# Nanobody Mutations Against an RlpA-like Domain, One at a Time

The target is an RlpA-like protein double-psi beta-barrel domain-containing protein from *Hymenoscyphus*.

Target sequence: MQFPECILATLALSLPLASAFSGKATFYEPNGLGSCGQQLTADSGTVALSRSHDGNCGRTVRVNLNGRSVTAKVADACSGCVSDGIDLTKSKFLELGGNTGTASLSVSWDFV

Starting nanobody: EVQLVESGGGLVQPGGSLRLSCVGSGRISGFYIIGWYRQAPGQEPEFLARINGFDDTKYADSVKGRFTISRDLAKSTVYLQMDYLKPEDTAVYYCNAFNWAYGENAWGQGTQVTVSS

Every structure here is a computer model, and each stated effect on binding comes from a computed interface score, not from a laboratory measurement.

## S29→L

Binder residues are numbered sequentially along the chain. S29 sits in CDR1, where the starting nanobody, the first parent, uses it to hydrogen-bond to the target's loop residue D54 and rest against it. The mutation swaps this small polar side chain for a larger, greasy one.

So, the S29→L variant versus the parent: the variant is predicted to bind far tighter. L29 becomes part of the new parent. The contacts don't explain the gain: L29 only grazes D54, and the hydrogen bond is gone. Nearby, I28 now rests against D54, while R27 comes close to the target's R51, a pairing of like charges that should not help.

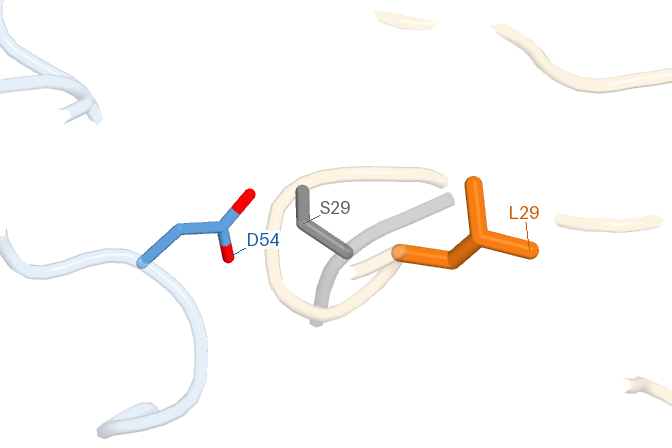
S29→L in close-up, with the old side chain in gray, the new one in orange and the target's D54 in blue. These views use one predicted model apiece and draw its polar contacts as dashes; some don't hold up in repeat predictions, and the text doesn't count them.

## Y102→R

Y102, in CDR3, lies against the target's R51 and A77. The mutation replaces its aromatic ring with a long, positively charged chain.

With Y102→R, the predicted association of this binder with the target seems to deteriorate badly, and the parent stays as it was. The model does not place R102 with confidence, so there are no new contacts to read. Loss of the aromatic ring is a likely reason.

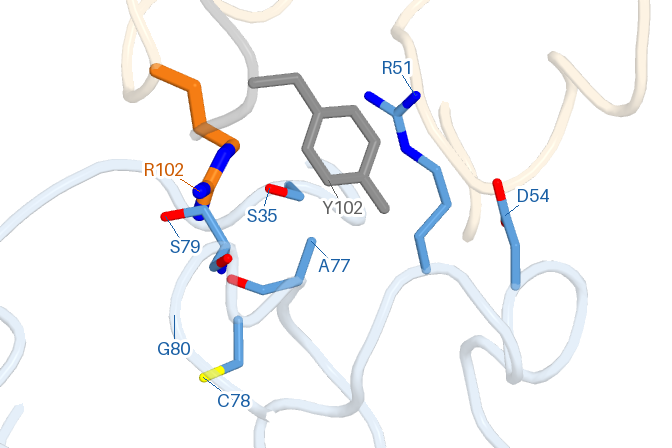
Y102→R, with the variant laid onto the earlier design's pose near the target's R51, D54, A77 and S79.

## F31→N

F31 is the CDR1 residue with the broadest reach. Its ring contacts C36, H53, D54, C57, V74, D76 and A77 on the target, and its backbone hydrogen-bonds to D54. Asparagine is smaller and polar.

Where F31→N is made, this binder's predicted affinity slips by a wide margin, so F31 stays. N31 keeps contact with D54 and its side chain hydrogen-bonds to the backbone of G55, but the rest of the broad contact disappears. Y102 gains a hydrogen bond to D54, while G30 loses its own backbone bond to that residue. The likely problem is that one polar contact cannot replace a large aromatic surface.

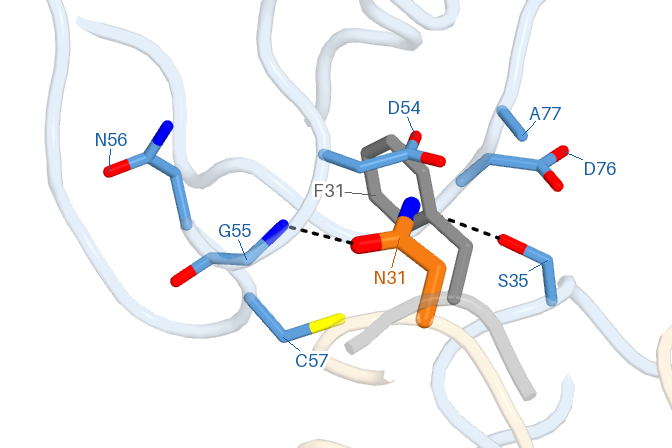
F31→N in close-up, with the target's S35, D54, G55, C57, D76 and A77.

## G53→L

G53, in CDR2, has no side chain to offer. Its contribution is a hydrogen bond between its backbone and that of the target's C36. Leucine adds a bulky greasy group at this spot.

G53→L is likely a setback, and a large one by prediction; the parent keeps its glycine. The modelled position of L53 is too uncertain to interpret in detail. A plausible reason is that the added bulk does not fit where the two backbones meet.

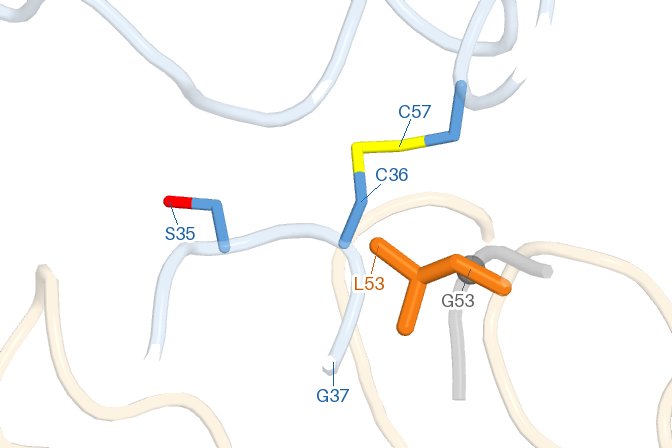
G53→L in close-up, with the target's S35, C36, G37 and C57.

## I33→S

I33, in CDR1, makes only light contact with the target's L33, S35 and G37. Serine is smaller and polar.

The predicted outcome of I33→S for engagement of the target was a heavy loss, and I33 remains in the parent. S33 has no reliable placement in the model. Light as the original contacts are, the loss of greasy bulk may be what costs the variant.

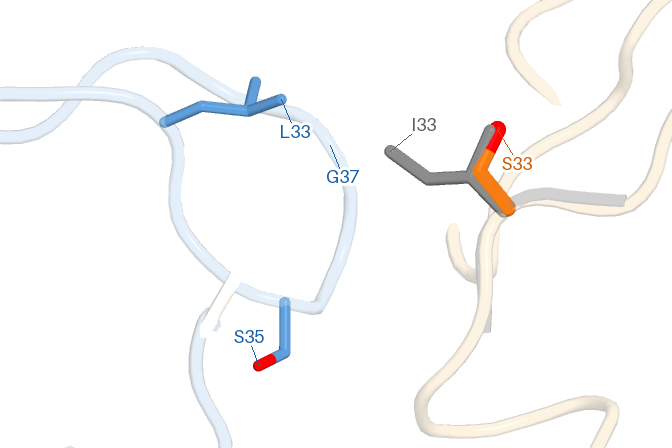
I33→S, with the variant laid onto the earlier design's pose beside the target's L33, S35 and G37.

## L29→N

This mutation returns to position 29, where the parent's leucine just grazes the target's D54. Asparagine is polar, as the original serine was.

So, the L29→N variant versus the parent: the variant is predicted to bind far weaker, and L29 stays. N29 keeps no steady contact with the target. Y32 gains a hydrogen bond to R51, but I28 moves off D54, G30 loses its backbone hydrogen bond there, and F54 loses touch with C57. Both polar residues tried here, serine and asparagine, rank well below leucine, which suggests that the position prefers a greasy side chain.

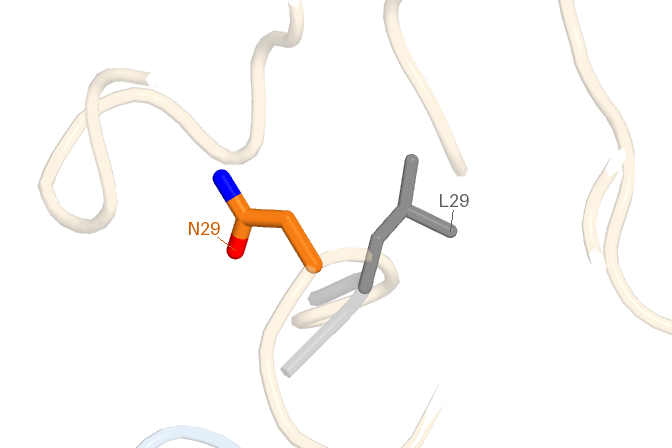
L29→N in close-up, with no target residue near enough to be drawn.

## Y102→D

Position 102 is tried again. The parent's tyrosine still lies against the target's R51 and A77; aspartate is short and negatively charged, the opposite of arginine.

With Y102→D, the predicted association with the target seems to deteriorate, again severely, so the tyrosine stays. D102 cannot be placed confidently. An acid near R51 might look attractive on charge alone, yet both charged replacements fare badly. What they share is the missing aromatic ring, which remains the simplest explanation.

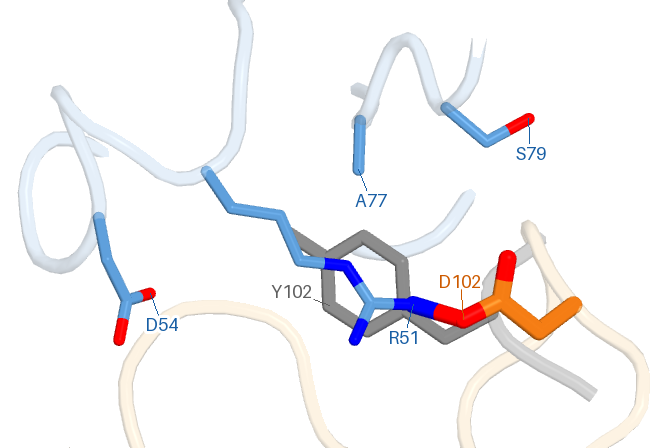
Y102→D in close-up, with the target's R51, D54, A77 and S79.

## F31→L

Here F31, with its wide contact across C36, H53, D54, C57, V74, D76 and A77, becomes leucine. The side chain remains greasy but loses its ring.

Where F31→L is made, this binder's predicted affinity slips far below the parent's, and F31 is retained. The model gives no dependable view of L31. Together with asparagine's result, this suggests that greasiness alone is not enough here and that the aromatic ring matters.

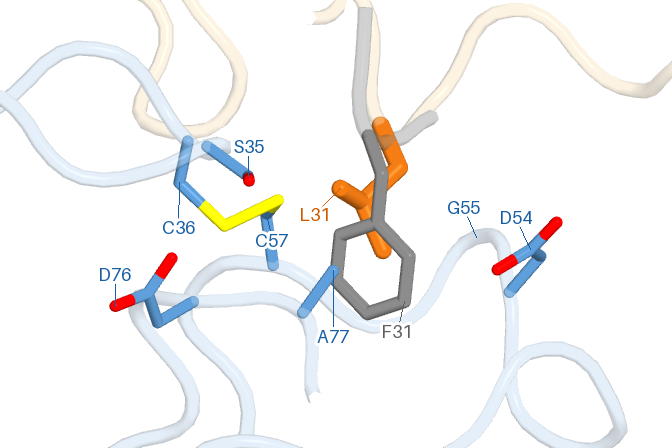
F31→L in close-up, with the target's S35, C36, D54, G55, C57, D76 and A77.

## A101→R

A101, in CDR3, is a small residue resting against the target's A77. Arginine brings length and a positive charge to a place near the acidic strand residue D76.

A101→R is likely an improvement, a plain one by prediction, and R101 is carried forward in the new parent. The arginine forms a salt bridge with D76, keeps contact with A77, and hydrogen-bonds through its backbone to S79. Y102 also gains contact with S79. The attraction between opposite charges probably accounts for much of the gain.

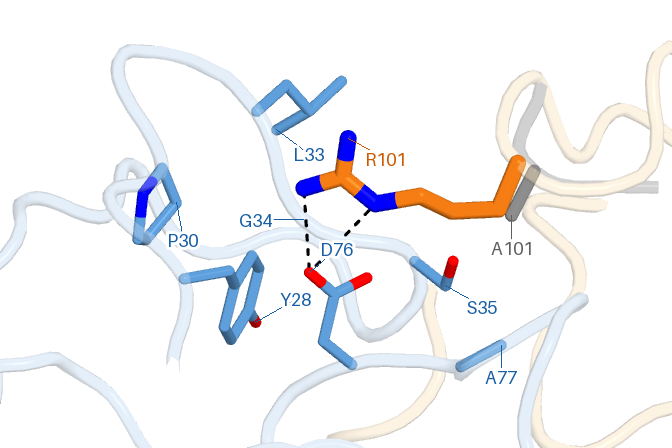
A101→R in close-up, with the target's Y28, L33, S35, D76 and A77.

## F54→Y

F54, in CDR2, nestles among the target's C36, Q38, C57, G58, K73 and A75. Tyrosine has the same ring plus a hydroxyl group.

The predicted outcome of F54→Y for engagement of the target was no real change, so the parent keeps F54. Y54 holds every one of those contacts except A75. The shared aromatic ring probably explains the similar result.

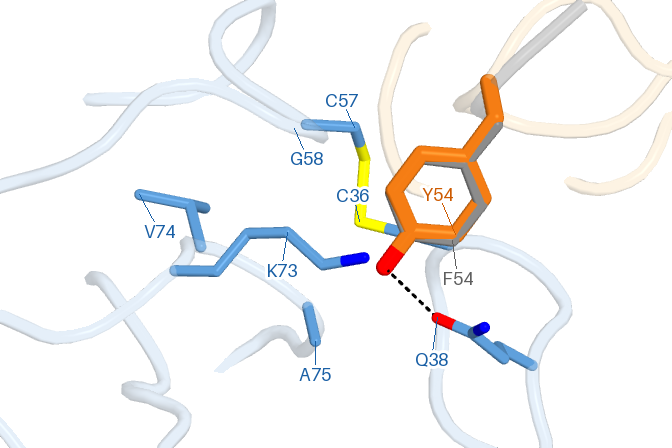
F54→Y in close-up, with the target's C36, Q38, C57, G58, K73 and A75.

## R27→F

R27, in CDR1, sits close to the target's R51, like charge facing like charge. Phenylalanine removes the binder's charge and offers a ring.

So, the R27→F variant versus the parent: they are predicted to bind about the same, and R27 stays. F27 does rest against R51, but neither that contact nor the relief from repulsion shows up as a clear gain.

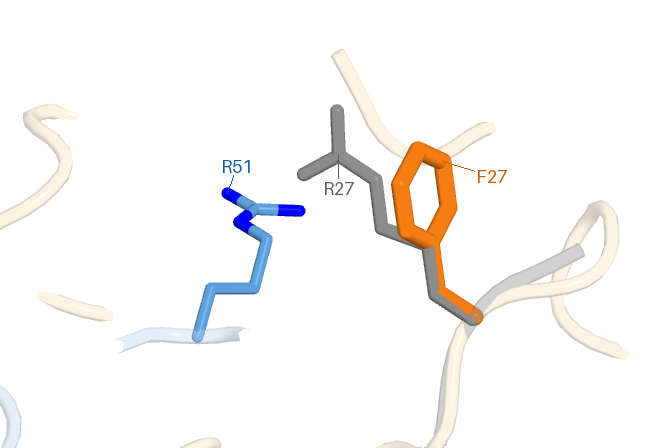
R27→F in close-up, with the target's R51.

## Y32→Q

Y32, in CDR1, brushes the target's S35 and D54. Glutamine is polar and lacks the ring.

With Y32→Q, the predicted association with the target seems to deteriorate, though less drastically than in the heaviest losses above. The parent keeps Y32. Q32 brushes the same two residues, so the contacts do not account for the drop.

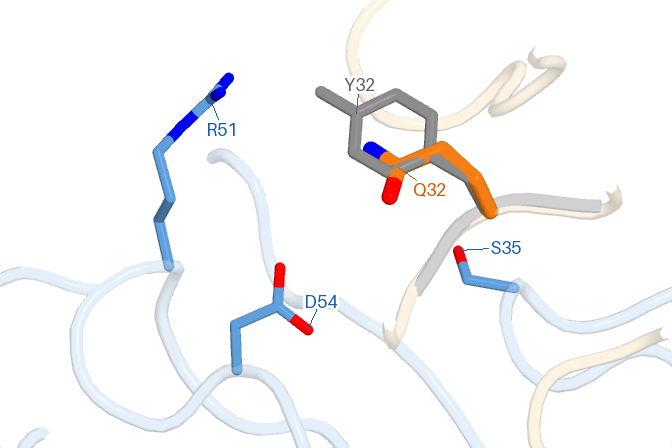
Y32→Q in close-up, with the target's S35, R51 and D54.

## W100→G

W100, in CDR3, uses its side chain to hydrogen-bond to the backbone of the target's L33. Glycine removes that side chain entirely.

Where W100→G is made, this binder's predicted affinity climbs plainly, and G100 enters the new parent. The hydrogen bond is lost, leaving only slight contact with L33 and G34. Nothing in these contacts explains the gain, though the result suggests that the large tryptophan was not needed.

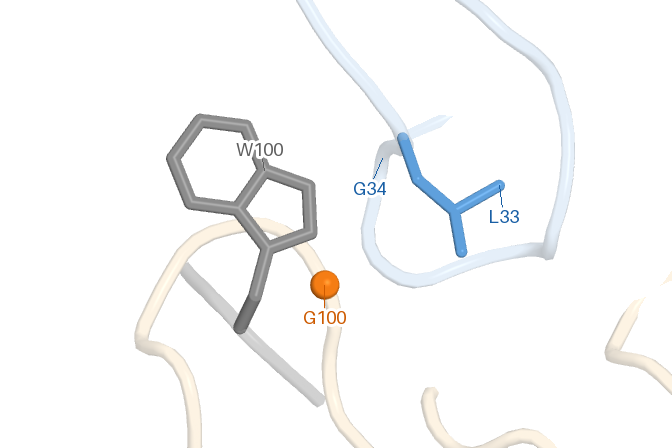
W100→G, with the old binder laid onto the new pose near the target's L33 and G34.

## G100→S

The new glycine, which just meets the target's L33 and G34, is changed to serine, another small residue but a polar one.

G100→S is likely a wash, and the parent keeps G100. S100 has only a faint contact with L33. The small size common to both residues may be why the prediction hardly moves.

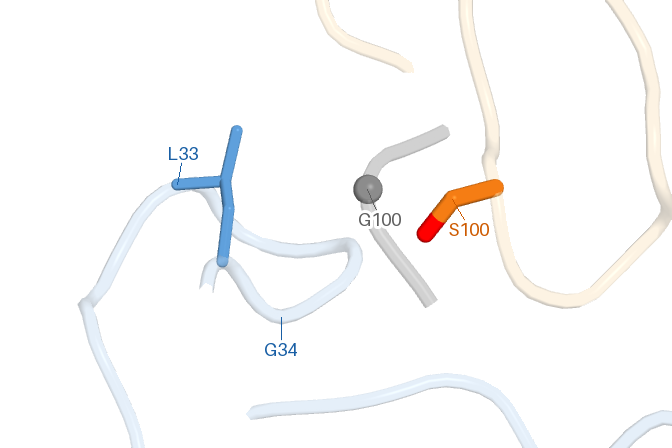
G100→S in close-up, with the target's L33 and G34.

## N52→R

N52, in CDR2, lightly meets the target's C36 and G37. Arginine is much longer and carries a positive charge.

The predicted outcome of N52→R for engagement of the target was a large loss, and N52 stays. R52 has no trustworthy position in the model. Its extra size or charge may be poorly suited to this spot, but the two cannot be separated here.

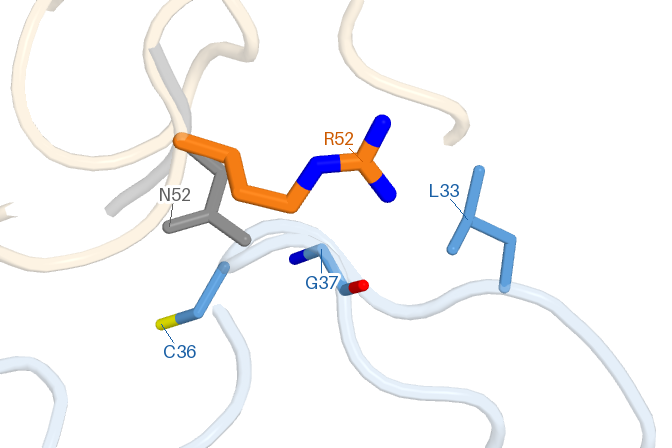
N52→R, with the variant laid onto the earlier design's pose near the target's L33, C36 and G37.

## R101→G

In the current parent, R101 touches the target's Y28 and D76, forms a salt bridge with D87, and hydrogen-bonds through its side chain to the backbone of A77. Its own backbone also bonds to that of L33. Glycine keeps a backbone but has no side chain.

So, the R101→G variant versus the parent: the variant is predicted to bind far weaker, so R101 stays. Only the backbone bond to L33 survives at this position. R27 gains a salt bridge with D54, but this does not make up the difference. Losing the arginine's charged contacts is the likely cause.

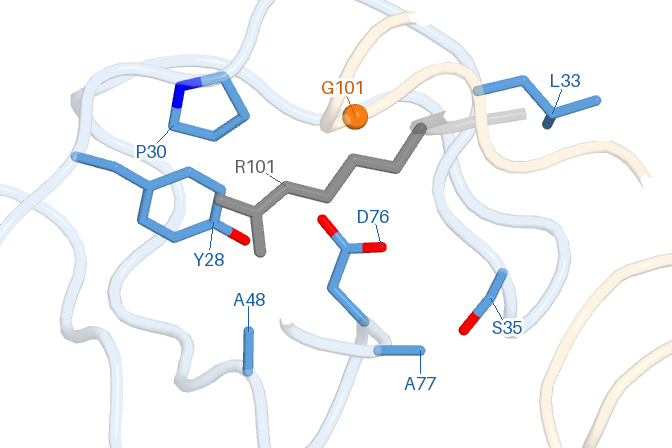
R101→G in close-up, with the target's Y28, L33, S35, D76 and A77.

## F98→M

F98, in CDR3, rests against the target's L33. Methionine is also greasy, but flexible and without a ring.

With F98→M, the predicted association with the target seems to hold, and the parent keeps F98. M98 touches L33 more lightly. Greasy character may be enough here.

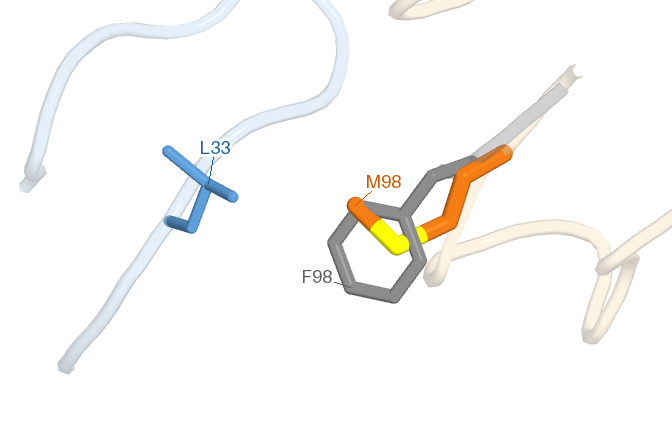
F98→M in close-up, with the target's L33.

## The best design

The overall best combines S29→L, A101→R and W100→G, and is predicted to bind far better than the starting nanobody.

Final nanobody: EVQLVESGGGLVQPGGSLRLSCVGSGRILGFYIIGWYRQAPGQEPEFLARINGFDDTKYADSVKGRFTISRDLAKSTVYLQMDYLKPEDTAVYYCNAFNGRYGENAWGQGTQVTVSS

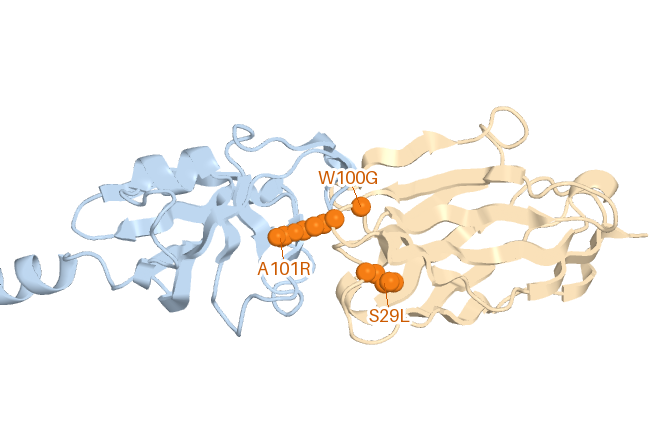
The whole final complex, with the target in pale blue, the binder in pale orange and the side chains that differ from the start as orange spheres.

## What this target wants from a binder

The predictions favor aromatic side chains at the center of the interface. F31 reaches across C36, D54, C57, D76 and A77, and neither leucine nor asparagine replaces it. Position 54 accepts phenylalanine or tyrosine beside C36, Q38 and K73. Y102 should stay tyrosine rather than become charged of either sign, and Y32 is better than glutamine.

Position 101 calls for arginine, which can reach the acidic D76 and D87; alanine and glycine both rank lower. Leucine is favored at 29 over serine or asparagine, though its contacts don't show why. I33 should not give way to serine.

Where the backbones meet near C36, keep G53 and avoid leucine's bulk; keep N52 rather than arginine next door. At 100, small residues suffice, and glycine outranks tryptophan. Position 98 tolerates phenylalanine or methionine, and position 27 tolerates arginine or phenylalanine, so neither looks like a strong lever among the changes tried.